# Substitutions in a minibinder against a TusA family sulfurtransferase

The target is a sulfurtransferase TusA family protein from Pseudoalteromonas.

Target sequence: MTELCSGPEPKSVHDLRGLTCPALFVQFKWRLKHHNYTLGRLKLLLNQAQDLTDITHYLDGVAVKYRIIELENGEMYLEIADV

Starting binder: SPAAKAARVFRRFAERTKGRLKNEKDLEAVLDLAEQMSAEEMVEAMEDMFGGGAEELKRLANEDD

Computed backbone of the complex, before any changes:
Amino acid sequence: MTELCSGPEPKSVHDLRGLTCPALFVQFKWRLKHHNYTLGRLKLLLNQAQDLTDITHYLDGVAVKYRIIELENGEMYLEIADV
Amino acid sequence: SPAAKAARVFRRFAERTKGRLKNEKDLEAVLDLAEQMSAEEMVEAMEDMFGGGAEELKRLANEDD
């Protein structure tokens, strides 16, 4: 029974799959604001089908750099290095 | 309570955005987060999403209910 990123302590990877806006955006914003970037990049696990329009629009508007890493299983990571 | 206030702000905003409480997972995630999140922080997130115009939500966040 081995789980990746299963520790209760601060983590860099958060599972936001299945959420829709506005709940999705609220989770995103909270993690963006409260992530400890000395631990590394913030990684948000998402489905490629999720509507990220509000999220990317916000990140573009505040000029925060991000990367989208597409996975073979129809999932993706949204990575943010520093705000 | 602070968590109840944050949840109320979220619910009001969800109703304004076409009643987008589409599934129980969304609600559970927000209620869980509301125990860590102030109503003011919820308003800020909604303002960021909506692009402004959250004056009613700011009023709700300042109420002592």
């Amino acid at each position: 029974m081995t789980e990746l990123c299963s520790g209760p302590e601060p983590k860099s990877v958060h599972d936001l799959r299945g959420l829709t806006c506005p709940a999705l955006f609220v989770q995103f914003k909270w993690r963006l604001k409260h992530h400890n970037y000395t631990l590394g990049r913030l990684k948000l696990l998402l489905n490629q089908a999720q509507d990220l329009t509000d999220i990317t629009h916000y990140l573009d508007g505040v000029a925060v750099k991000y990367r989208i890493i597409e996975l073979e299983n129809g999932e993706m990571y949204l990575e943010i290095a520093d705000v | 309570s602070p968590a109840a206030k944050a949840a109320r702000v979220f619910r009001r905003f969800a109703e304004r955005t076409k009643g987008r409480l589409k599934n129980e997972k969304d609600l559970e995630a927000v209620l869980d987060l509301a125990e860590q999140m102030s109503a003011e922080e919820m308003v800020e997130a909604m303002e960021d999403m909506f692009g402004g115009g959250a004056e009613e939500l700011k009023r709700l966040a300042n109420e002592d209910d």

All structures and binding changes here are computed predictions for each mutant, not measurements.

## Threonine in place of Asn23, leucine in place of Ala29, glycine in place of Asp48

With threonine at binder position 23, leucine at 29 and glycine at 48, predicted binding is reduced. In the starting binder, Asn23 only grazes the target, Ala29 sits against target Leu19 and Gln27, and Asp48 forms a salt bridge with target Lys29 while touching its Phe25 and Tyr58.

The mutant cannot be placed reliably. Glycine cannot form the salt bridge and leucine may crowd its site, but their effects cannot be separated. The starting design remains the parent, the best design so far and the basis for the next mutant.

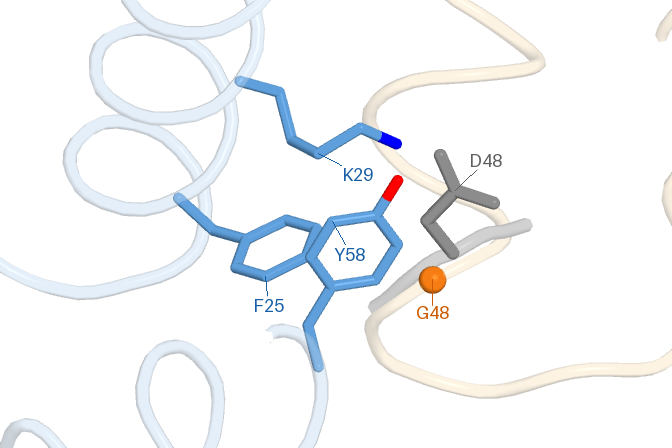
Glycine in place of binder Asp48, with the old residue gray, the new one orange, and target Phe25, Lys29 and Tyr58 blue. Each close-up shows one of several predicted models, with close polar atoms joined by dashes; the text goes by what most predictions agree on, which may be fewer bonds.

## Glutamate in place of Gln36

Glutamate at binder position 36 leaves predicted binding essentially unchanged. Both side chains rest against target Trp30, so their shared shape may matter more here than their charge. The parent is kept.

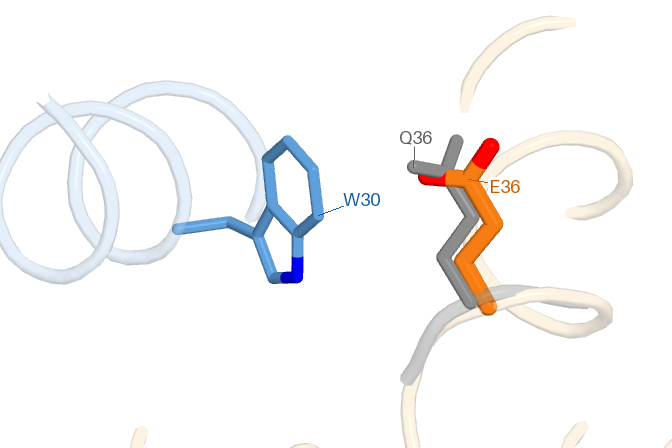
Glutamate in place of binder Gln36, beside target Trp30.

## Asparagine in place of Asp65

Asparagine in place of the binder's last residue, Asp65, is predicted to be harmless. Neither side chain makes lasting contact with the target, which probably explains why the charge is dispensable. The substitution is not carried forward.

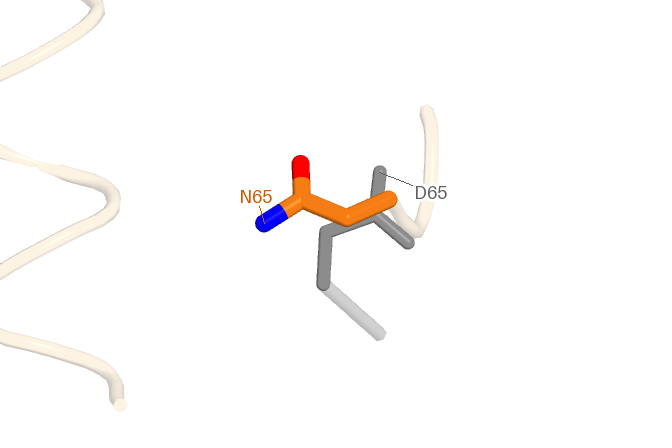
Asparagine in place of binder Asp65, with no target residue close enough to draw.

## Aspartate in place of Glu28, serine in place of Ala29 and Met49

A mutant with aspartate at 28 and serine at both 29 and 49 outperforms the parent in silico. Binder position 28 stays off the interface. Ser29 keeps alanine's contact with target Leu19 and its backbone hydrogen bond to target Gln27, and its hydroxyl adds a hydrogen bond to that glutamine. Binder Met49 lay against target Cys21, Pro22, Phe25 and Asp54, whereas serine hardly reaches the surface.

The packing also shifts elsewhere: binder Phe10 and Phe13 leave target Pro22, and binder Leu21 and Phe50 move onto it. No single substitution can take the credit, and all three pass into the new parent.

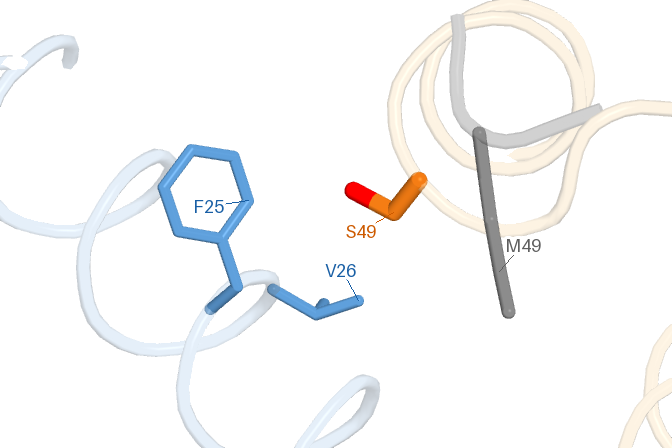
Serine in place of binder Met49 near target Phe25 and Val26, with the old binder laid onto the new pose.

## Methionine in place of Gln36 and Ser49, glycine in place of Met42

Methionine at binder positions 36 and 49, combined with glycine at 42, sharply reduces predicted binding. In the parent, Gln36 and Met42 have no stable target contact and Ser49 only a glancing one, yet the mutant has no dependable pose. Glycine favors flexibility and may loosen the binder's third helix, although it is not tested alone. The parent stands.

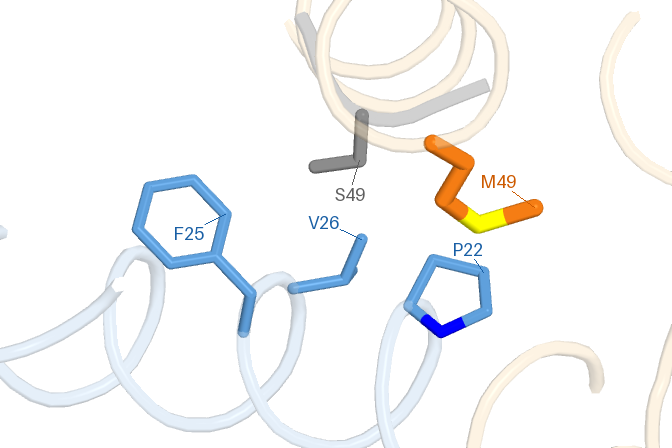
Methionine in place of binder Ser49, near target Pro22, Phe25 and Val26.

## Asparagine in place of Val30

Asparagine at binder position 30 is predicted to be very harmful. Val30, on the second helix, meets the methyl group of target Ala23, and the mutant yields no convincing complex. A polar amide probably finds too few hydrogen-bond partners in this nonpolar spot. Valine stays.

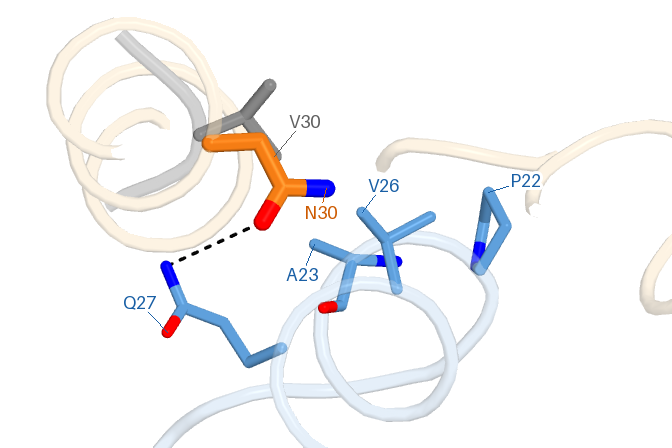
Asparagine in place of binder Val30, among target Pro22, Ala23, Val26 and Gln27.

## Arginine in place of Lys25

With arginine at position 25, the binder underperforms badly in silico. The parent's lysine lies along target Gly18 and Leu19 and hydrogen-bonds to the backbone of target Arg17, while the mutant's placement is uncertain. Arginine keeps the positive charge, so its longer reach and broad, flat tip may be what suits this loop poorly. Lysine is retained.

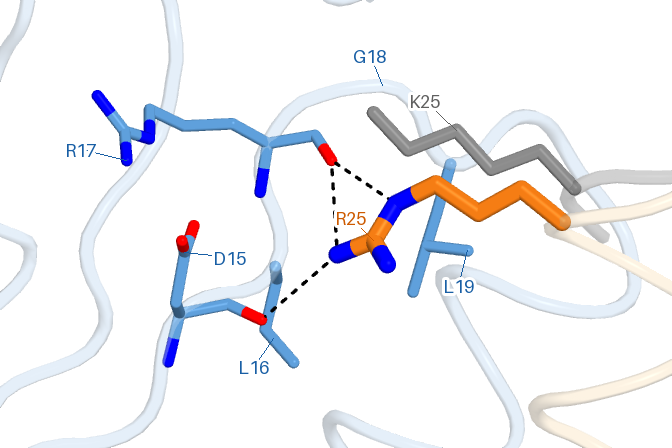
Arginine in place of binder Lys25, near target Arg17, Gly18 and Leu19.

## Phenylalanine in place of Leu33

Phenylalanine at binder position 33 greatly reduces predicted binding. Leu33 fits against Gln27 and Trp30 on the target's helix, and the mutant finds no reliable fit. Both side chains are hydrophobic, which suggests that the rigid ring is a poor match for the available space. The parent keeps leucine.

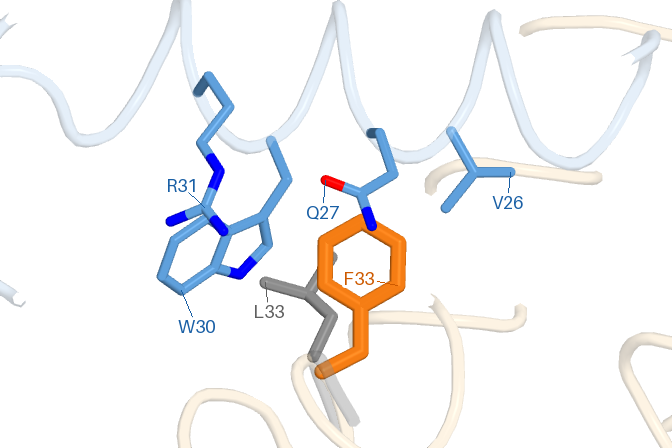
Phenylalanine in place of binder Leu33, with target Val26, Gln27, Trp30 and Arg31.

## Phenylalanine in place of Glu41

Putting phenylalanine at binder position 41 is predicted to be strongly harmful. Glu41, on the third helix, leans on target Trp30. An aromatic ring might seem a natural partner for tryptophan, but no trustworthy pose emerges, perhaps because this edge of the interface prefers a long polar side chain. The mutant is dropped.

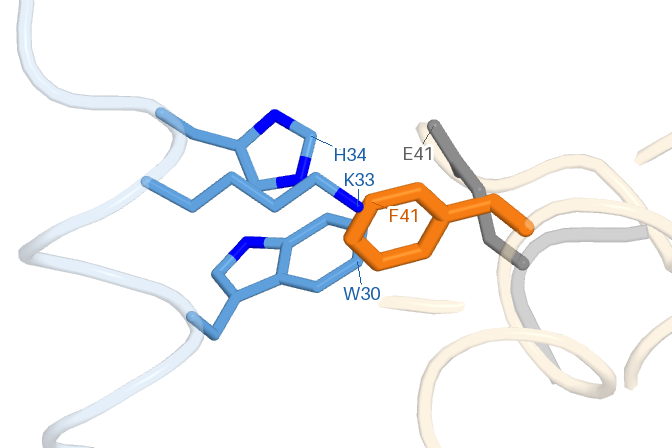
Phenylalanine in place of binder Glu41 near target Trp30, Lys33 and His34, with the mutant laid onto the parent's pose.

## Serine in place of Met37

The mutant with serine at 37 underperforms by a wide margin in silico. Met37 reaches from a binder loop to target Trp30. Serine is probably too short and polar to cover that ring, though the modelled complex is too uncertain to confirm this. Methionine remains.

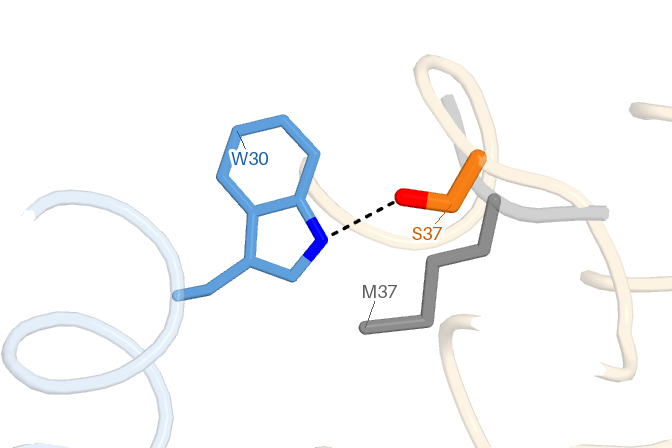
Serine in place of binder Met37, beside target Trp30.

## Histidine in place of Ser29

When histidine takes binder position 29, predicted binding is much reduced. Serine tucks against target Leu19 and hydrogen-bonds to target Gln27. As with the earlier mutant carrying leucine here, no clear pose is found, suggesting room for only a small residue. The parent keeps serine.

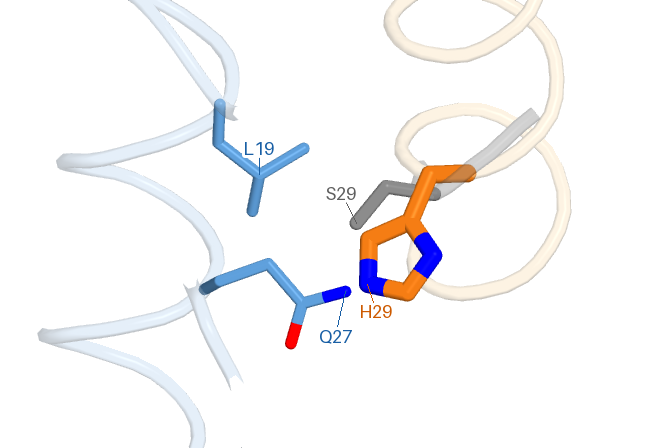
Histidine in place of binder Ser29, near target Leu19 and Gln27.

## Methionine in place of Glu35

Methionine at binder position 35 improves predicted binding. Neither residue at this second-helix site holds a contact with the target, so direct interactions do not explain the gain. Elsewhere, binder Leu21 now touches target Ala23 and binder Leu33 reaches target Val26, which may reflect a small adjustment in how the binder sits. This mutant becomes the parent.

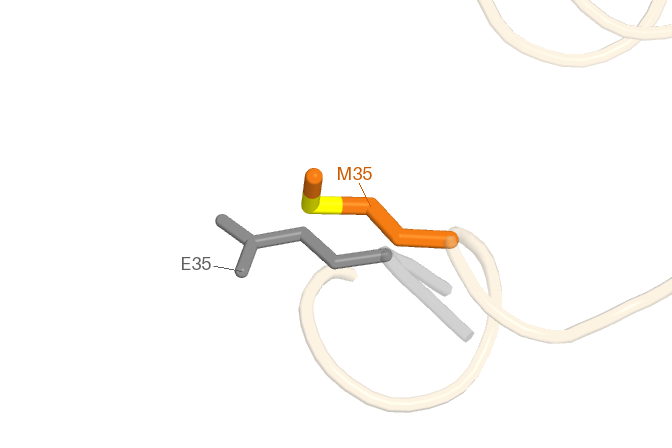
Methionine in place of binder Glu35, with no target residue close enough to draw.

## Methionine in place of Ser49

Restoring methionine at binder position 49, this time alone, is predicted to be helpful. Where serine only skimmed the surface, methionine settles onto target Pro22 and Val26, plausibly because its flexible, nonpolar chain can follow their shape. Binder Ala45 gains contact with target Val26 and binder Asp48 with target Phe25, while binder Phe50 withdraws and binder Leu21 leaves target Ala23.

Met49 is carried forward. It also appeared in a triple mutant that fared very poorly, a reminder that a group's outcome need not apply to each member.

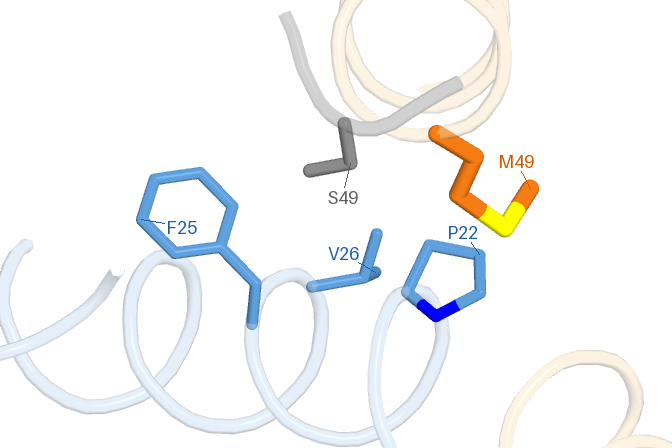
Methionine in place of binder Ser49, with target Pro22, Phe25 and Val26.

## Glutamine in place of Lys25, tryptophan in place of Asp26, threonine in place of Glu41

Together, glutamine at 25, tryptophan at 26 and threonine at 41 reduce predicted binding severely. All three parent residues make hydrogen bonds: Lys25 to the backbone of target Arg17, Asp26 to the backbone and side chain of target Thr20, and Glu41, in this parent, to target His34. Disrupting these bonds could explain why the mutant lacks a credible pose, but the blame cannot be divided. None is kept.

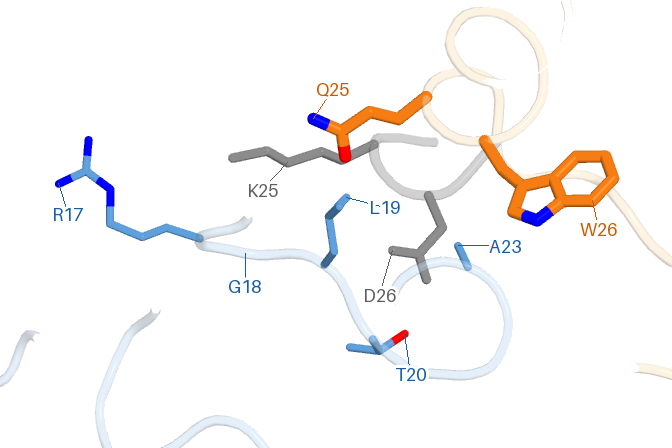
Tryptophan in place of binder Asp26 and glutamine in place of binder Lys25, near target Arg17 to Thr20 and Ala23, with the mutant laid onto the parent's pose.

## Tyrosine in place of Phe10

With tyrosine at position 10 of its first helix, the binder falls far behind the parent in silico. Phe10 has no persistent target contact in the parent, whereas tyrosine meets target Pro22 and Ala23. Binder Phe13 also returns to target Pro22, but binder Leu21, Glu41 and Ala45 lose their respective contacts with target Pro22, His34 and Val26. The new contacts seem to come at the cost of a better overall arrangement, and phenylalanine stays.

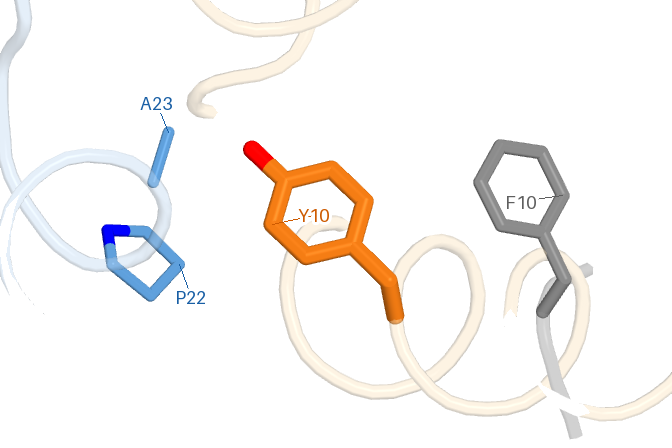
Tyrosine in place of binder Phe10 near target Pro22 and Ala23, with the old binder laid onto the new pose.

## Isoleucine in place of Met42

Isoleucine at binder position 42 reduces predicted binding. Neither residue engages the target steadily, but binder Gln36 loses its contact with target Trp30. Isoleucine branches close to the backbone and may disturb the binder's own helix packing. The parent is retained.

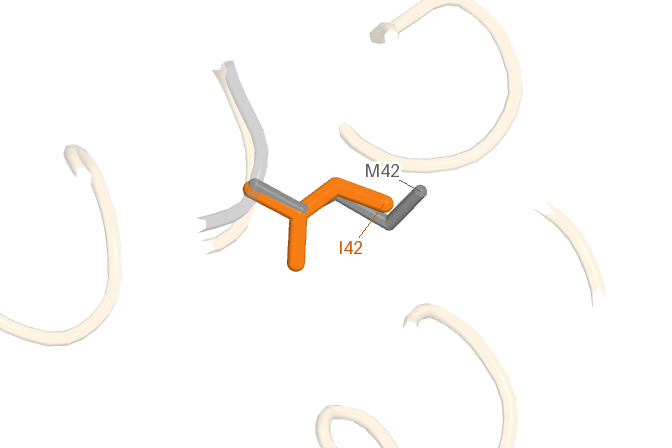
Isoleucine in place of binder Met42, with no target residue close enough to draw.

## Alanine in place of Ser29, glutamate in place of Asp32, phenylalanine in place of Met46

Alanine at 29, glutamate at 32 and phenylalanine at 46 leave predicted binding about the same. Binder positions 32 and 46 have no lasting target contact before or after. Ala29 keeps the contact with target Leu19 and the backbone hydrogen bond to target Gln27, losing only the hydroxyl's bond. That bond therefore looks dispensable, unless the other substitutions compensate. The parent stays.

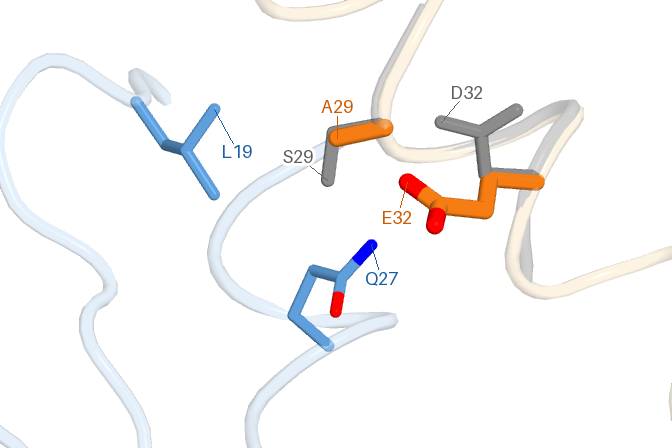
Alanine in place of binder Ser29 and glutamate in place of binder Asp32, with target Leu19 and Gln27.

## Isoleucine in place of Val30, valine in place of Leu33, alanine in place of Glu41

The combination of isoleucine at 30, valine at 33 and alanine at 41 is predicted to be highly harmful. With no reliable pose, only the parent's contacts offer clues. Isoleucine may crowd target Ala23, valine may fall short of target Val26, Gln27 and Trp30, and alanine's side chain cannot hydrogen-bond to target His34. Any of these could contribute, and the mutant is set aside.

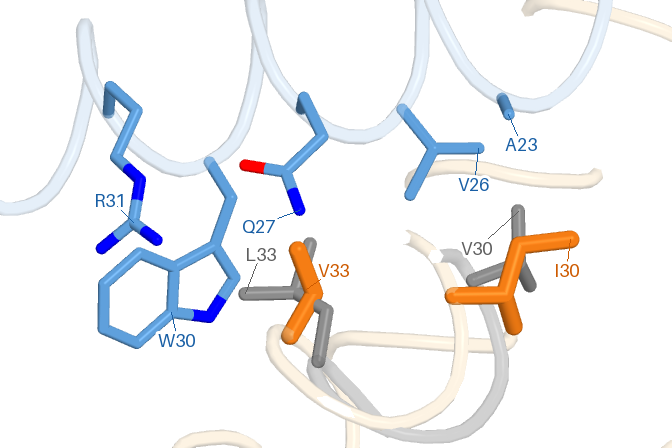
Valine in place of binder Leu33 and isoleucine in place of binder Val30, near target Ala23, Val26, Gln27 and Trp30.

## Tryptophan in place of Met49

Tryptophan at binder position 49 causes a large drop in predicted binding. The ring touches target Val26 and Trp30 but gives up methionine's contact with target Pro22. Binder Val30 gains target Val26, while binder Lys25, Leu33 and Gln36 lose target Leu19, Val26 and Trp30, respectively. The bulky ring probably shifts the second helix on the target. Methionine is kept.

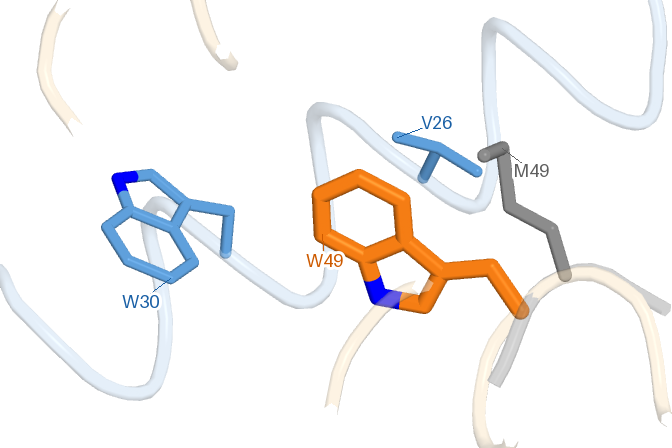
Tryptophan in place of binder Met49 near target Val26 and Trp30, with the old binder laid onto the new pose.

## The final design

The best design has aspartate in place of Glu28, serine in place of Ala29 and methionine in place of Glu35. It far outperforms the starting binder in silico, and its interface is predicted with confidence.

Final binder: SPAAKAARVFRRFAERTKGRLKNEKDLDSVLDLAMQMSAEEMVEAMEDMFGGGAEELKRLANEDD

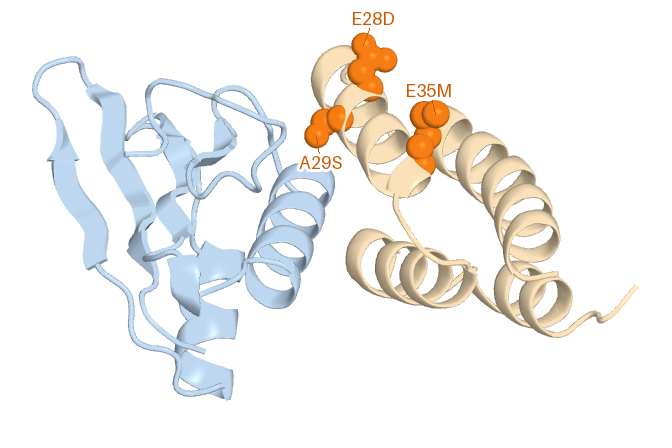
The final complex, with the target pale blue, the binder pale orange and the side chains that differ from the start as orange spheres.

## What this target wants from a binder

Along the target's loop from Arg17 to Thr20, the predictions favor hydrogen bonds from binder Lys25 and Asp26, although the aspartate is never changed alone. Against the target's helix, they favor a small residue at binder position 29, serine or alanine, followed by the aliphatic Val30 and Leu33. Flexible methionines suit the nonpolar patches, with binder Met37 on target Trp30 and binder Met49 on target Pro22 and Val26.

Acidic residues on the binder's third helix complete the modelled interface. Glu41 hydrogen-bonds to target His34, the untested Glu44 pairs with target Lys29 and Lys33, and Asp48 also pairs with target Lys29.

The predictions disfavor bulky rings at binder positions 29, 33, 41 and 49, small polar residues at 30, 37 and 49, and even the conservative choices of arginine at 25 and tyrosine at 10. Positions without steady target contact matter too: methionine is favored over glutamate at 35 and over isoleucine at 42.